Tuning a nanobody against an SCP2 domain-containing protein

The target is an SCP2 domain-containing protein from Pseudomonadota: MAELGDITAIMAANEAFVPGRRIKFDFGADGVILLDGVAATVTNADEAAETTLKMTLDNFKALAKGKLNPTMAFMTGKIKLEGDMALAMQLQAVTAKIKL

The starting nanobody, numbered sequentially like the target, is: DVQLVESGGGLVQPGGSLRLSCAASGFTGEVLAMGWFRQAPGKEREFIGAIVLGNGKPYYAVSEKGRFTISRDNSKNTLYLQMNSLRPEDTAVYYCAALVLLTEGGTLEAKRYWGQGTLVTVSS

The predicted pose of the binder on its target:
């Protein structure tokens, strides 16, 4: 998707990853964004990660714009977590590097 | 053991008011948020609103139009839902929920806990 690719490029340019760790955003049919802190890259590769956050792409954009509080997203089921929550708690710091 | 016990449900006439309570106990981790959901017959569970405990800020579903107010006791053990101007379409089972950050098998997890629910019926 052109929009997914644009978001991914912005995140890559801002180094929106956690050094040494891998976080994946899984948007279902809309694709993925992989924050690869091991390779120091942000890509659309659907690879294994220590933490996978499942959400809609629209909800991801709302998070990045500060229009959706991460705690409320978990509370309401807009985010589903697979993996290490401690890494997911750094989500706010990662999204702060992404001024959409 | 985390326990959430709702109370205050019942039969009320249209235009009336009702205050629901949620007594919370047994938390073994950090409570990140507490809130209210409802489920009407034949429908999916619907978010009403919640308070994020870290900043005390309430968040409401857009559809509520200011008829419902969520508040929390200073003791931090009781959550309230004040419902005003009730309508027959507000008839539902109302659930309290808590999002708790805890350690499970060496891994940090966020888990949602649900109460058993309290029935609110709005009818003449």
């Amino acid at each position: 998707m052109a929009e997914l690719g644009d978001i991914t490029a912005i995140m890559a340019a801002n180094e929106a990853f956690v050094p040494g760790r891998r976080i994946k955003f899984d948007f279902g049919a809309d694709g993925v964004i992989l924050l690869d802190g091991v390779a120091a890259t942000v890509t659309n590769a659907d690879e294994a990660a220590e933490t996978t956050l499942k959400m809609t792409l629209d909800n991801f954009k709302a998070l990045a714009k500060g229009k959706l509080n991460p705690t409320m997203a978990f509370m309401t089921g807009k985010i589903k977590l697979e993996g290490d929550m401690a890494l997911a708690m750094q989500l706010q710091a990662v999204t702060a590097k992404i001024k959409l | 053991d985390v326990q959430l016990v709702e109370s205050g449900g019942g039969l009320v006439q249209p235009g009336g008011s009702l205050r629901l309570s949620c007594a919370a106990s047994g938390f073994t981790g950090e409570v990140l948020a507490m809130g209210w959901f409802r489920q009407a017959p034949g429908k999916e569970r619907e978010f009403i609103g919640a308070i994020v405990l870290g900043n005390g800020k309430p968040y409401y579903a857009v559809s509520e139009k200011g008829r419902f107010t969520i508040s929390r006791d200073n003791s931090k053990n009781t959550l309230y839902l004040q419902m005003n101007s009730l309508r027959p379409e507000d008839t539902a089972v109302y659930y309290c929920a808590a999002l708790v950050l805890l350690t499970e098998g060496g891994t940090l997890e966020a888990k949602r806990y649900w109460g058993q629910g309290t029935l609110v019926t709005v009818s003449s």

Every structure and binding effect described here is computed, and none is measured.

What happens with L32H in CDR1 and L101T in CDR3? Predicted binding is weaker than for the starting design, which remains the template, the best design so far. Leu32 only grazes the target's Thr71, and Leu101 brushes its Met85 and Met89. Polar replacements may suit these mostly greasy neighbours less well, but the mutant cannot be placed reliably on the target, so its contacts are unknown.

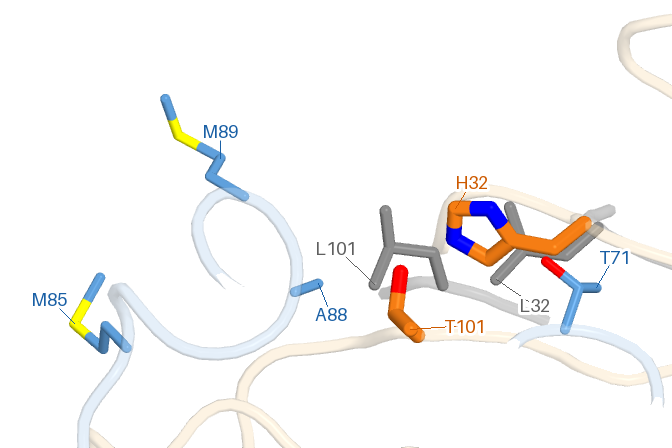
L32H and L101T near Thr71, Met85 and Met89, with old side chains in gray, new ones in orange and target residues in blue. The close-ups each come from a single predicted structure, whose polar contacts are dashed; some don't hold up in repeat predictions, and the text doesn't count them.

How does the CDR1 pair A33F and M34L fare? It also gives weaker predicted binding. Both original residues lie at the edge of the target's Met75, with Ala33 also near its Thr71. A phenyl ring may be too much for the space around alanine's methyl, although there is no dependable model of the mutant complex to check.

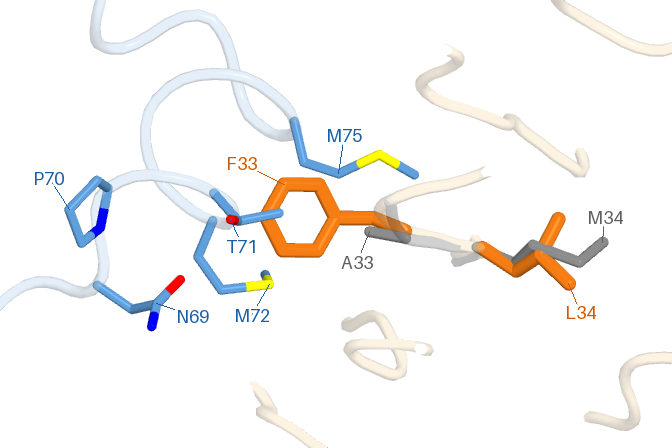
A33F and M34L laid onto the template's pose, beside target Thr71, Met72 and Met75.

What about Y59M in CDR2 with L99I in CDR3? The mutant is predicted to bind more weakly. In the template, Tyr59 rests against the target's Asn69 and Met72, and Leu99 against its Phe74 and Met75. The replacements are hydrophobic, yet no convincing bound arrangement emerges, which suggests that shape matters at one or both positions.

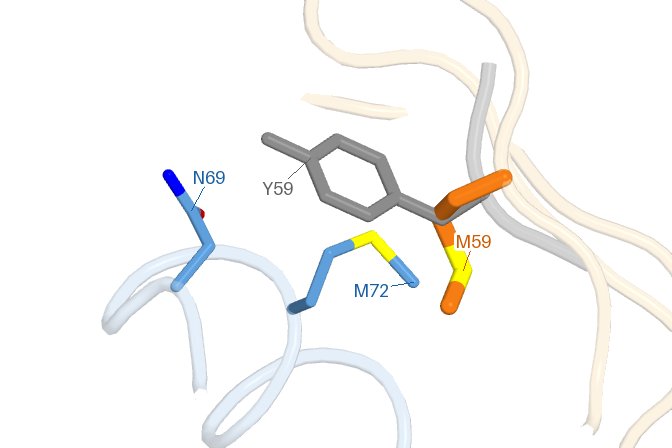
Y59M overlaid on the template's pose, with target Asn69 and Met72.

Do N55D in CDR2 and E109I in CDR3 make a difference? They do, and predicted binding is weaker. Asn55 has no lasting contact with the target, and Glu109 merely skims the target's Met85. The mutant's placement is uncertain, and such marginal contacts do not explain the loss.

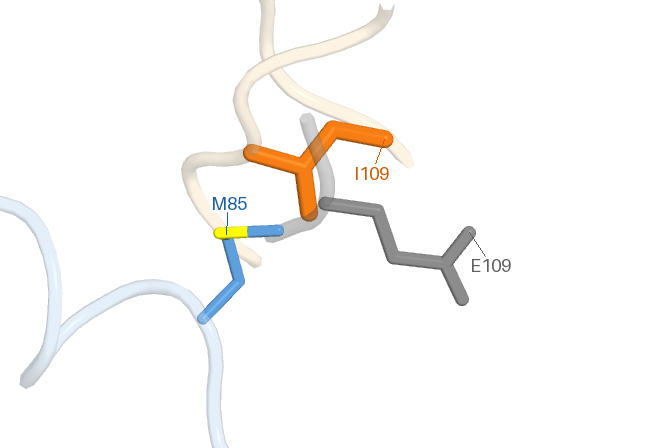
E109I next to the target's Met85.

What comes of enlarging two CDR2 residues with A50L and V52W? Predicted binding becomes much weaker. Ala50 and Val52 both sit against the target's Met72, and Val52 also meets its Thr71. The mutant has no trustworthy pose, plausibly because the added bulk holds the two surfaces apart.

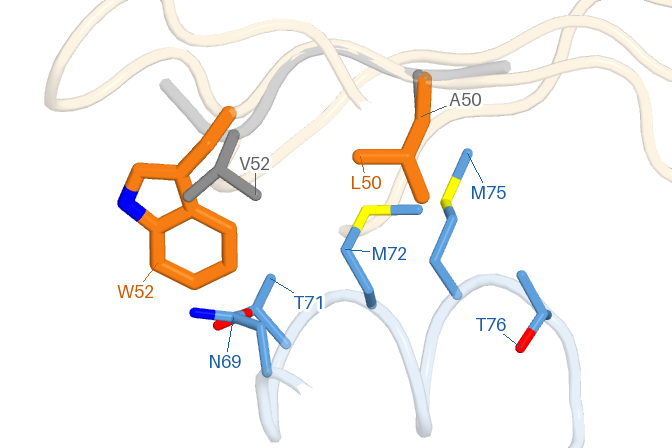
A50L and V52W laid onto the template's pose, around target Thr71, Met72 and Met75.

How do two leucines, A33L and V52L, compare? Predicted binding is about the same, and the template stays. The nanobody shifts on the target: Leu33 now presses against target Thr71, Phe74 and Met75, while Leu52 loses the steady contact that valine had.

The shift spreads. The binder's framework residue Phe47 gains target Met75, Tyr59 gains target Thr71, and Leu108 forms a backbone hydrogen bond with target Gly83. Meanwhile the binder's Ala50, Leu99 and Leu108 let go of target Met72, Met75 and Ala86, respectively. The gains and losses appear to cancel.

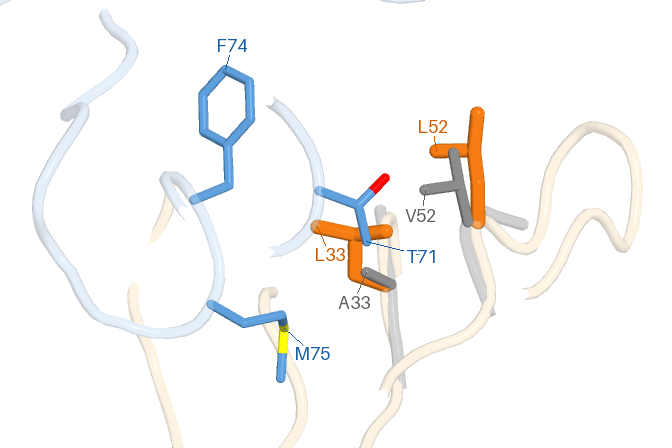
A33L and V52L with target Thr71, Phe74 and Met75, the template laid onto the mutant's pose.

What is the effect of G35R in CDR1 together with V52I? Much weaker binding is predicted. Gly35, which has no side chain, lies just within reach of the target's Met75, so arginine would put a long, charged group by a hydrophobic surface. That seems more disruptive than one extra carbon at position 52, but the changes come together and yield no reliable structure.

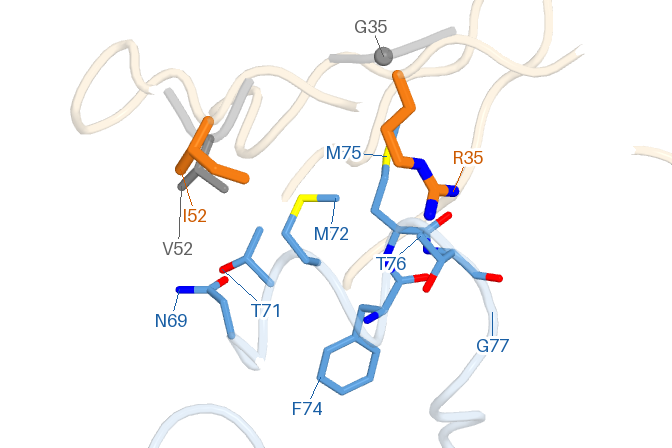
G35R and V52I overlaid on the template's pose, near target Thr71, Met72 and Met75.

What if tyrosine and leucine trade places, as Y59L and L99Y? Predicted binding is far weaker. The swap takes away the ring lying against target Asn69 and Met72, and puts a larger, hydroxyl-bearing side chain where leucine fits against target Phe74 and Met75. Either could be costly, and how this mutant would dock is unresolved.

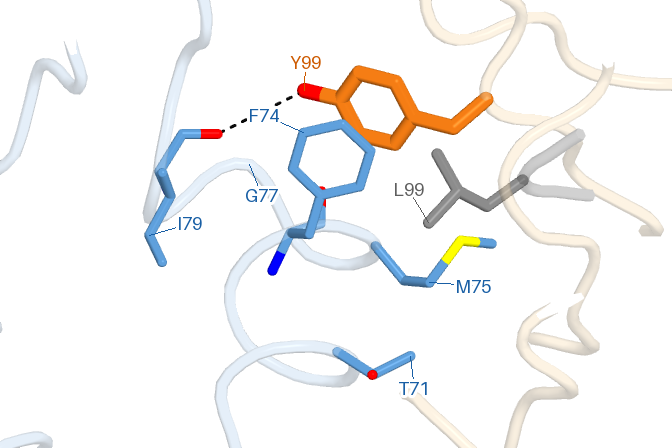
L99Y among target Thr71, Phe74, Met75 and Ile79.

What does A50F do by itself? It makes predicted binding much weaker, and this time a single change is responsible. Alanine's methyl sits directly against the target's Met72. No credible complex is found with phenylalanine, and the likely reading, consistent with the earlier mutant containing A50L, is that position 50 has little room to spare.

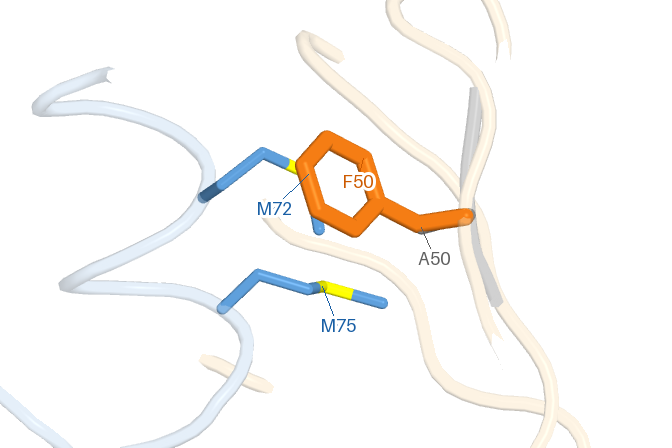
A50F laid onto the template's pose, beside target Met72 and Met75.

Does P58I in CDR2 matter? Predicted binding is essentially unchanged, so the change is not kept. Although it is next door to the binder's Tyr59, position 58 makes no steady contact with the target as either proline or isoleucine, which probably explains the indifference.

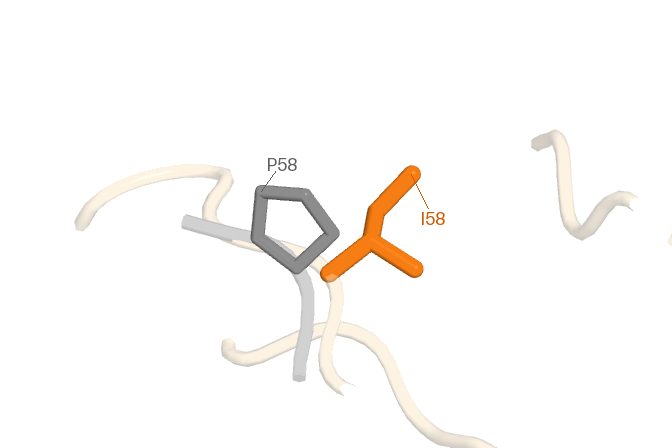
P58I, with no target residue close enough to be drawn.

How does V52W behave alongside A97N in CDR3? The pair weakens predicted binding. Tryptophan replaces a compact valine against target Thr71 and Met72, while asparagine brings a polar amide to the fringe of target Met75. Both mutants with Trp52 lack a dependable pose, hinting at crowding, though neither tests it alone.

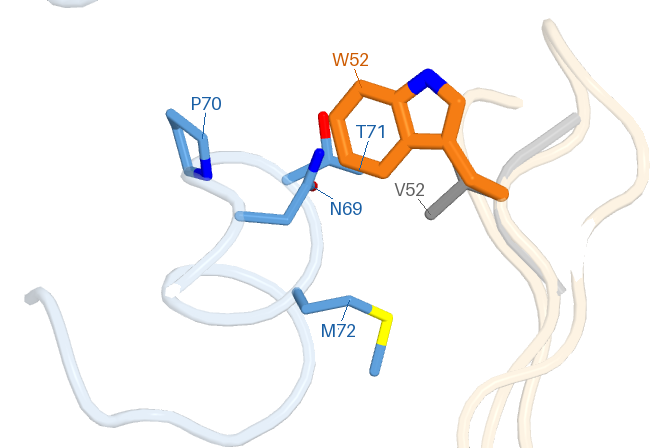
V52W overlaid on the template's pose, with target Asn69, Thr71 and Met72.

What follows from A110P in CDR3? Predicted binding is much stronger, and this mutant becomes the template. Alanine leans on the target's Met85, and proline keeps that contact while reaching its Phe74 too. Nearby, the binder's Leu108 gains a backbone hydrogen bond to target Asp84. Proline's ring adds nonpolar surface and restricts the backbone, so it may both fill a hydrophobic gap and hold the loop in a shape that suits the target.

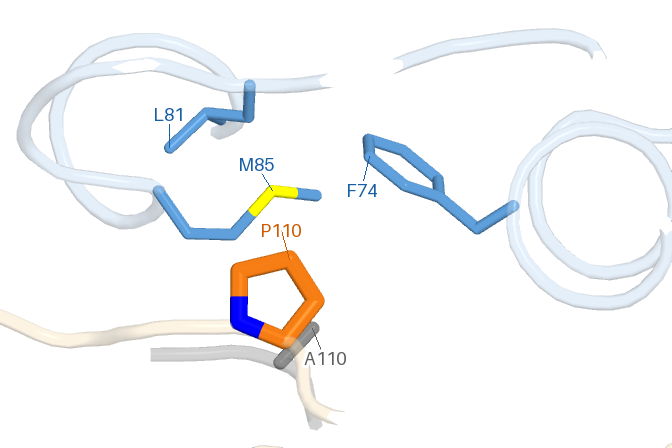
A110P beside target Phe74, Leu81 and Met85.

What do T107R and R112N, both in CDR3, do to this template? Together they give stronger predicted binding, and both are carried forward. Thr107 lies against target Asp84, and the longer arginine covers target Gly83 as well. Its positive charge may suit the aspartate, though no salt bridge is seen.

Asn112 keeps the hydrogen bond that Arg112 makes to the backbone of target Met75 but gives up the packing against that residue, which the binder's Ala33 now contacts. This mutant alone cannot show which change deserves the credit.

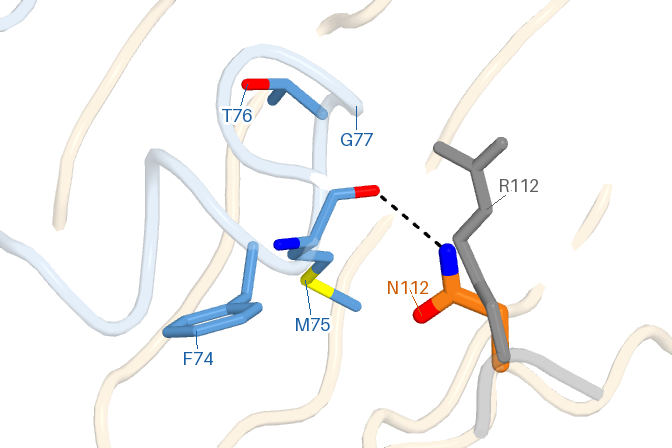
R112N near target Phe74, Met75 and Thr76.

And Y59S with the CDR3 change A98I? Predicted binding turns far weaker. In the current template, Tyr59 hydrogen-bonds to target Asn69 and lies against both it and Met72. Serine retains only the Met72 contact, and the binder's Pro110 also loses its hold on target Met85. Position 98 just grazes target Met75 before and after, so the missing tyrosine is the likelier cause, although isoleucine could be disturbing CDR3.

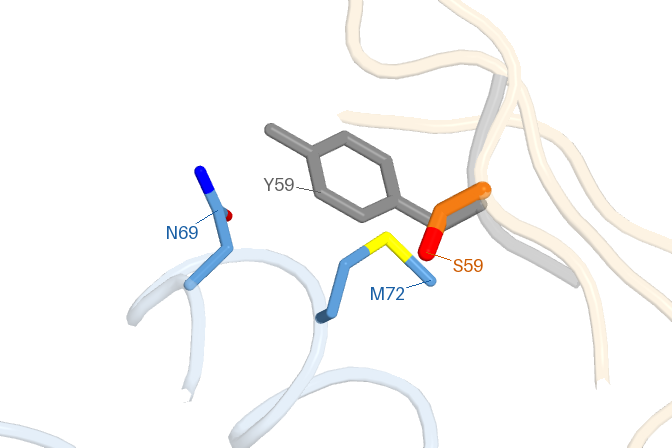
Y59S with target Asn69 and Met72.

What happens with R107N alone? Predicted binding holds about level, and the template keeps arginine. Asparagine covers the same target residues, Gly83 and Asp84, and adds a hydrogen bond to the Gly83 backbone. A positive charge therefore seems dispensable here, and an extra hydrogen bond need not bring a net gain.

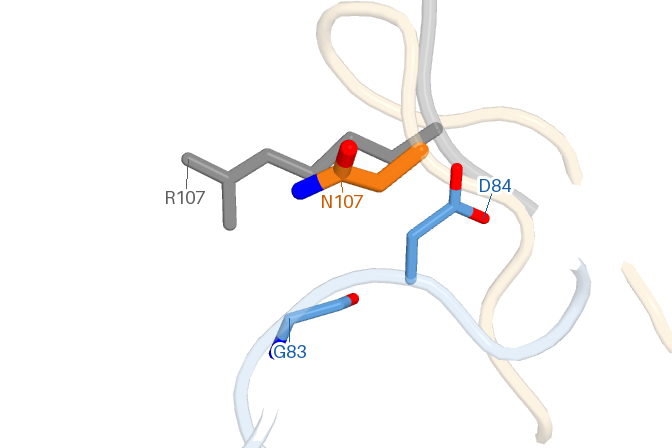
R107N beside target Gly83 and Asp84.

How do Y59I and L99Q turn out? Binding is predicted to be much weaker, with no reliable placement on the target. Isoleucine cannot reproduce tyrosine's hydrogen bond to target Asn69, and glutamine puts a polar group where leucine meets the hydrophobic Phe74 and Met75 of the target. Both are plausible penalties, and their shares cannot be separated.

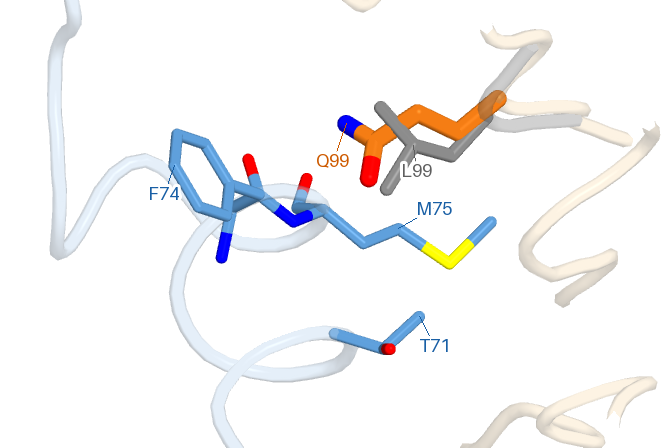
L99Q laid onto the template's pose, near target Thr71, Phe74 and Met75.

What about V52D combined with E109I? Predicted binding is stronger, and both changes enter the template. Asp52 gives up valine's contact with target Met72, stays against target Thr71 and gains a hydrogen bond to target Asn69. Aspartate is close to valine in size and can accept a hydrogen bond from an amide, a natural match for this polar spot.

Position 109 only brushes target Gly83 with either side chain, and E109I was earlier part of a mutant with weaker predicted binding. Asp52 is thus the more probable source of the gain, though it is not tested alone.

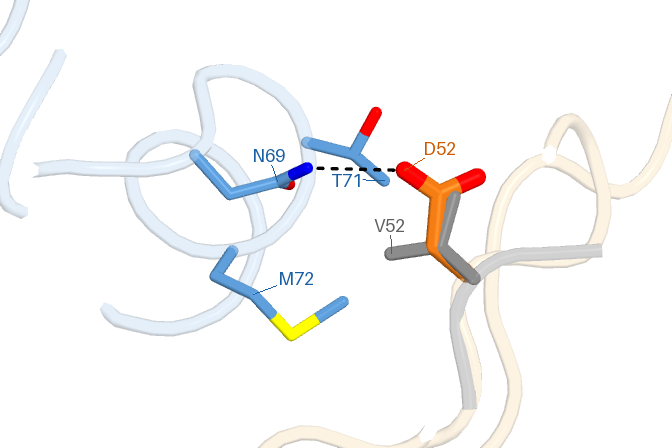
V52D with target Asn69, Thr71 and Met72.

What does R107N do when paired with E30R in CDR1? Predicted binding is much as before, and neither change is kept. Arg30 just reaches target Met89, where glutamate has no steady contact. Asn107 lies against target Gly83 and Asp84, whereas arginine in this template engages only Asp84. These small additions seem to count for little.

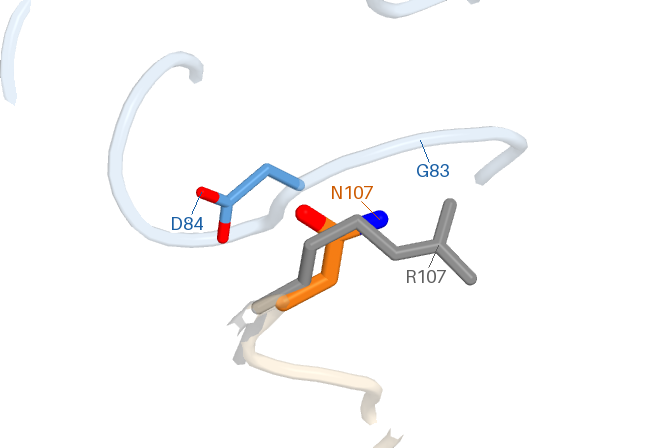
R107N next to the target's Gly83 and Asp84.

What is the result of Y59T with L101P? Predicted binding is weaker, so the template stands. Like serine, Thr59 keeps target Met72 but loses both the hydrogen bond and the packing with target Asn69. Leu101 now rests on target Met85, which proline hardly reaches.

Elsewhere, the binder's Leu99 trades target Phe74 for Thr71, its Ala50 loses target Met75, and its Arg107 gains target Gly83. Lost hydrophobic contact and the missing hydrogen bond could both contribute.

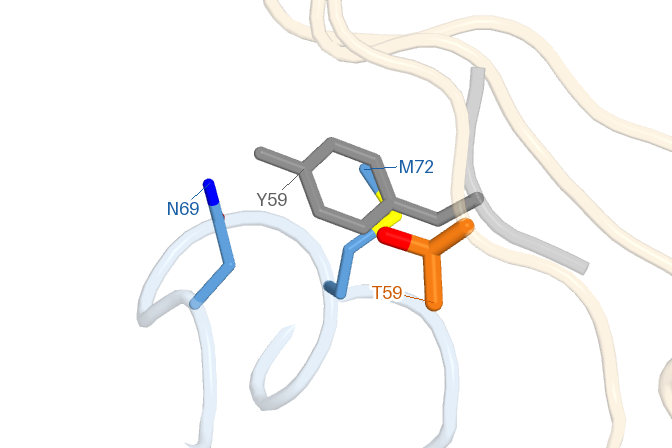
Y59T beside target Asn69 and Met72.

The best design carries V52D, T107R, E109I, A110P and R112N. Its predicted binding is much stronger than that of the starting nanobody, and its interface is modelled with confidence.

Its sequence is: DVQLVESGGGLVQPGGSLRLSCAASGFTGEVLAMGWFRQAPGKEREFIGAIDLGNGKPYYAVSEKGRFTISRDNSKNTLYLQMNSLRPEDTAVYYCAALVLLTEGGRLIPKNYWGQGTLVTVSS

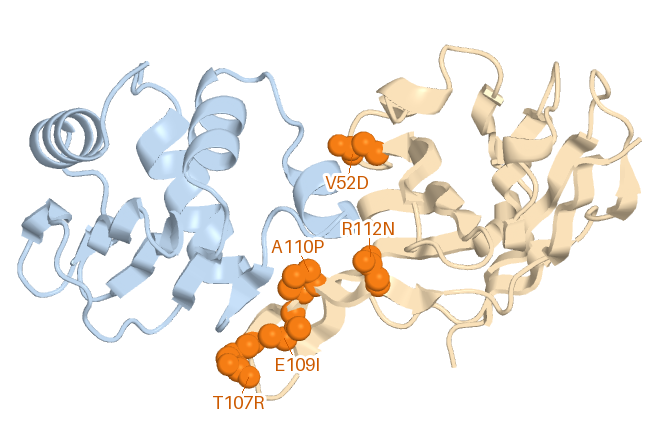
The whole final complex, with the target in pale blue, the binder in pale orange and side chains that differ from the start as orange spheres.

The predictions favor a binder that covers the target's helical Met72, Phe74, Met75 and Met85 with closely fitting nonpolar side chains. The binder's Ala33, Phe37, Ala50 and Leu99 gather around target Met75, with Phe47 on the neighbouring target Thr76, while its Leu101, Leu108 and Pro110 surround target Met85. Proline at 110, which also meets target Phe74 and Leu81, is the only change shown to strengthen predicted binding by itself.

Around that core, they favor well-placed hydrogen bonds: the binder's Asp52 and Tyr59 to target Asn69, its Asn112 to the backbone of target Met75, and its Leu108 backbone to target Asp84 and Met85. Tyrosine looks worth keeping at 59, since every mutant replacing it has weaker predicted binding, albeit always with a second change. Binder position 107 accepts arginine or asparagine, and 58 accepts proline or isoleucine.

The clearest thing to avoid is bulk at binder position 50. With less certainty, because the changes come in pairs, the predictions also disfavor tryptophan at 52, phenylalanine at 33, arginine at 35 and the replacement of Leu99 or Leu101.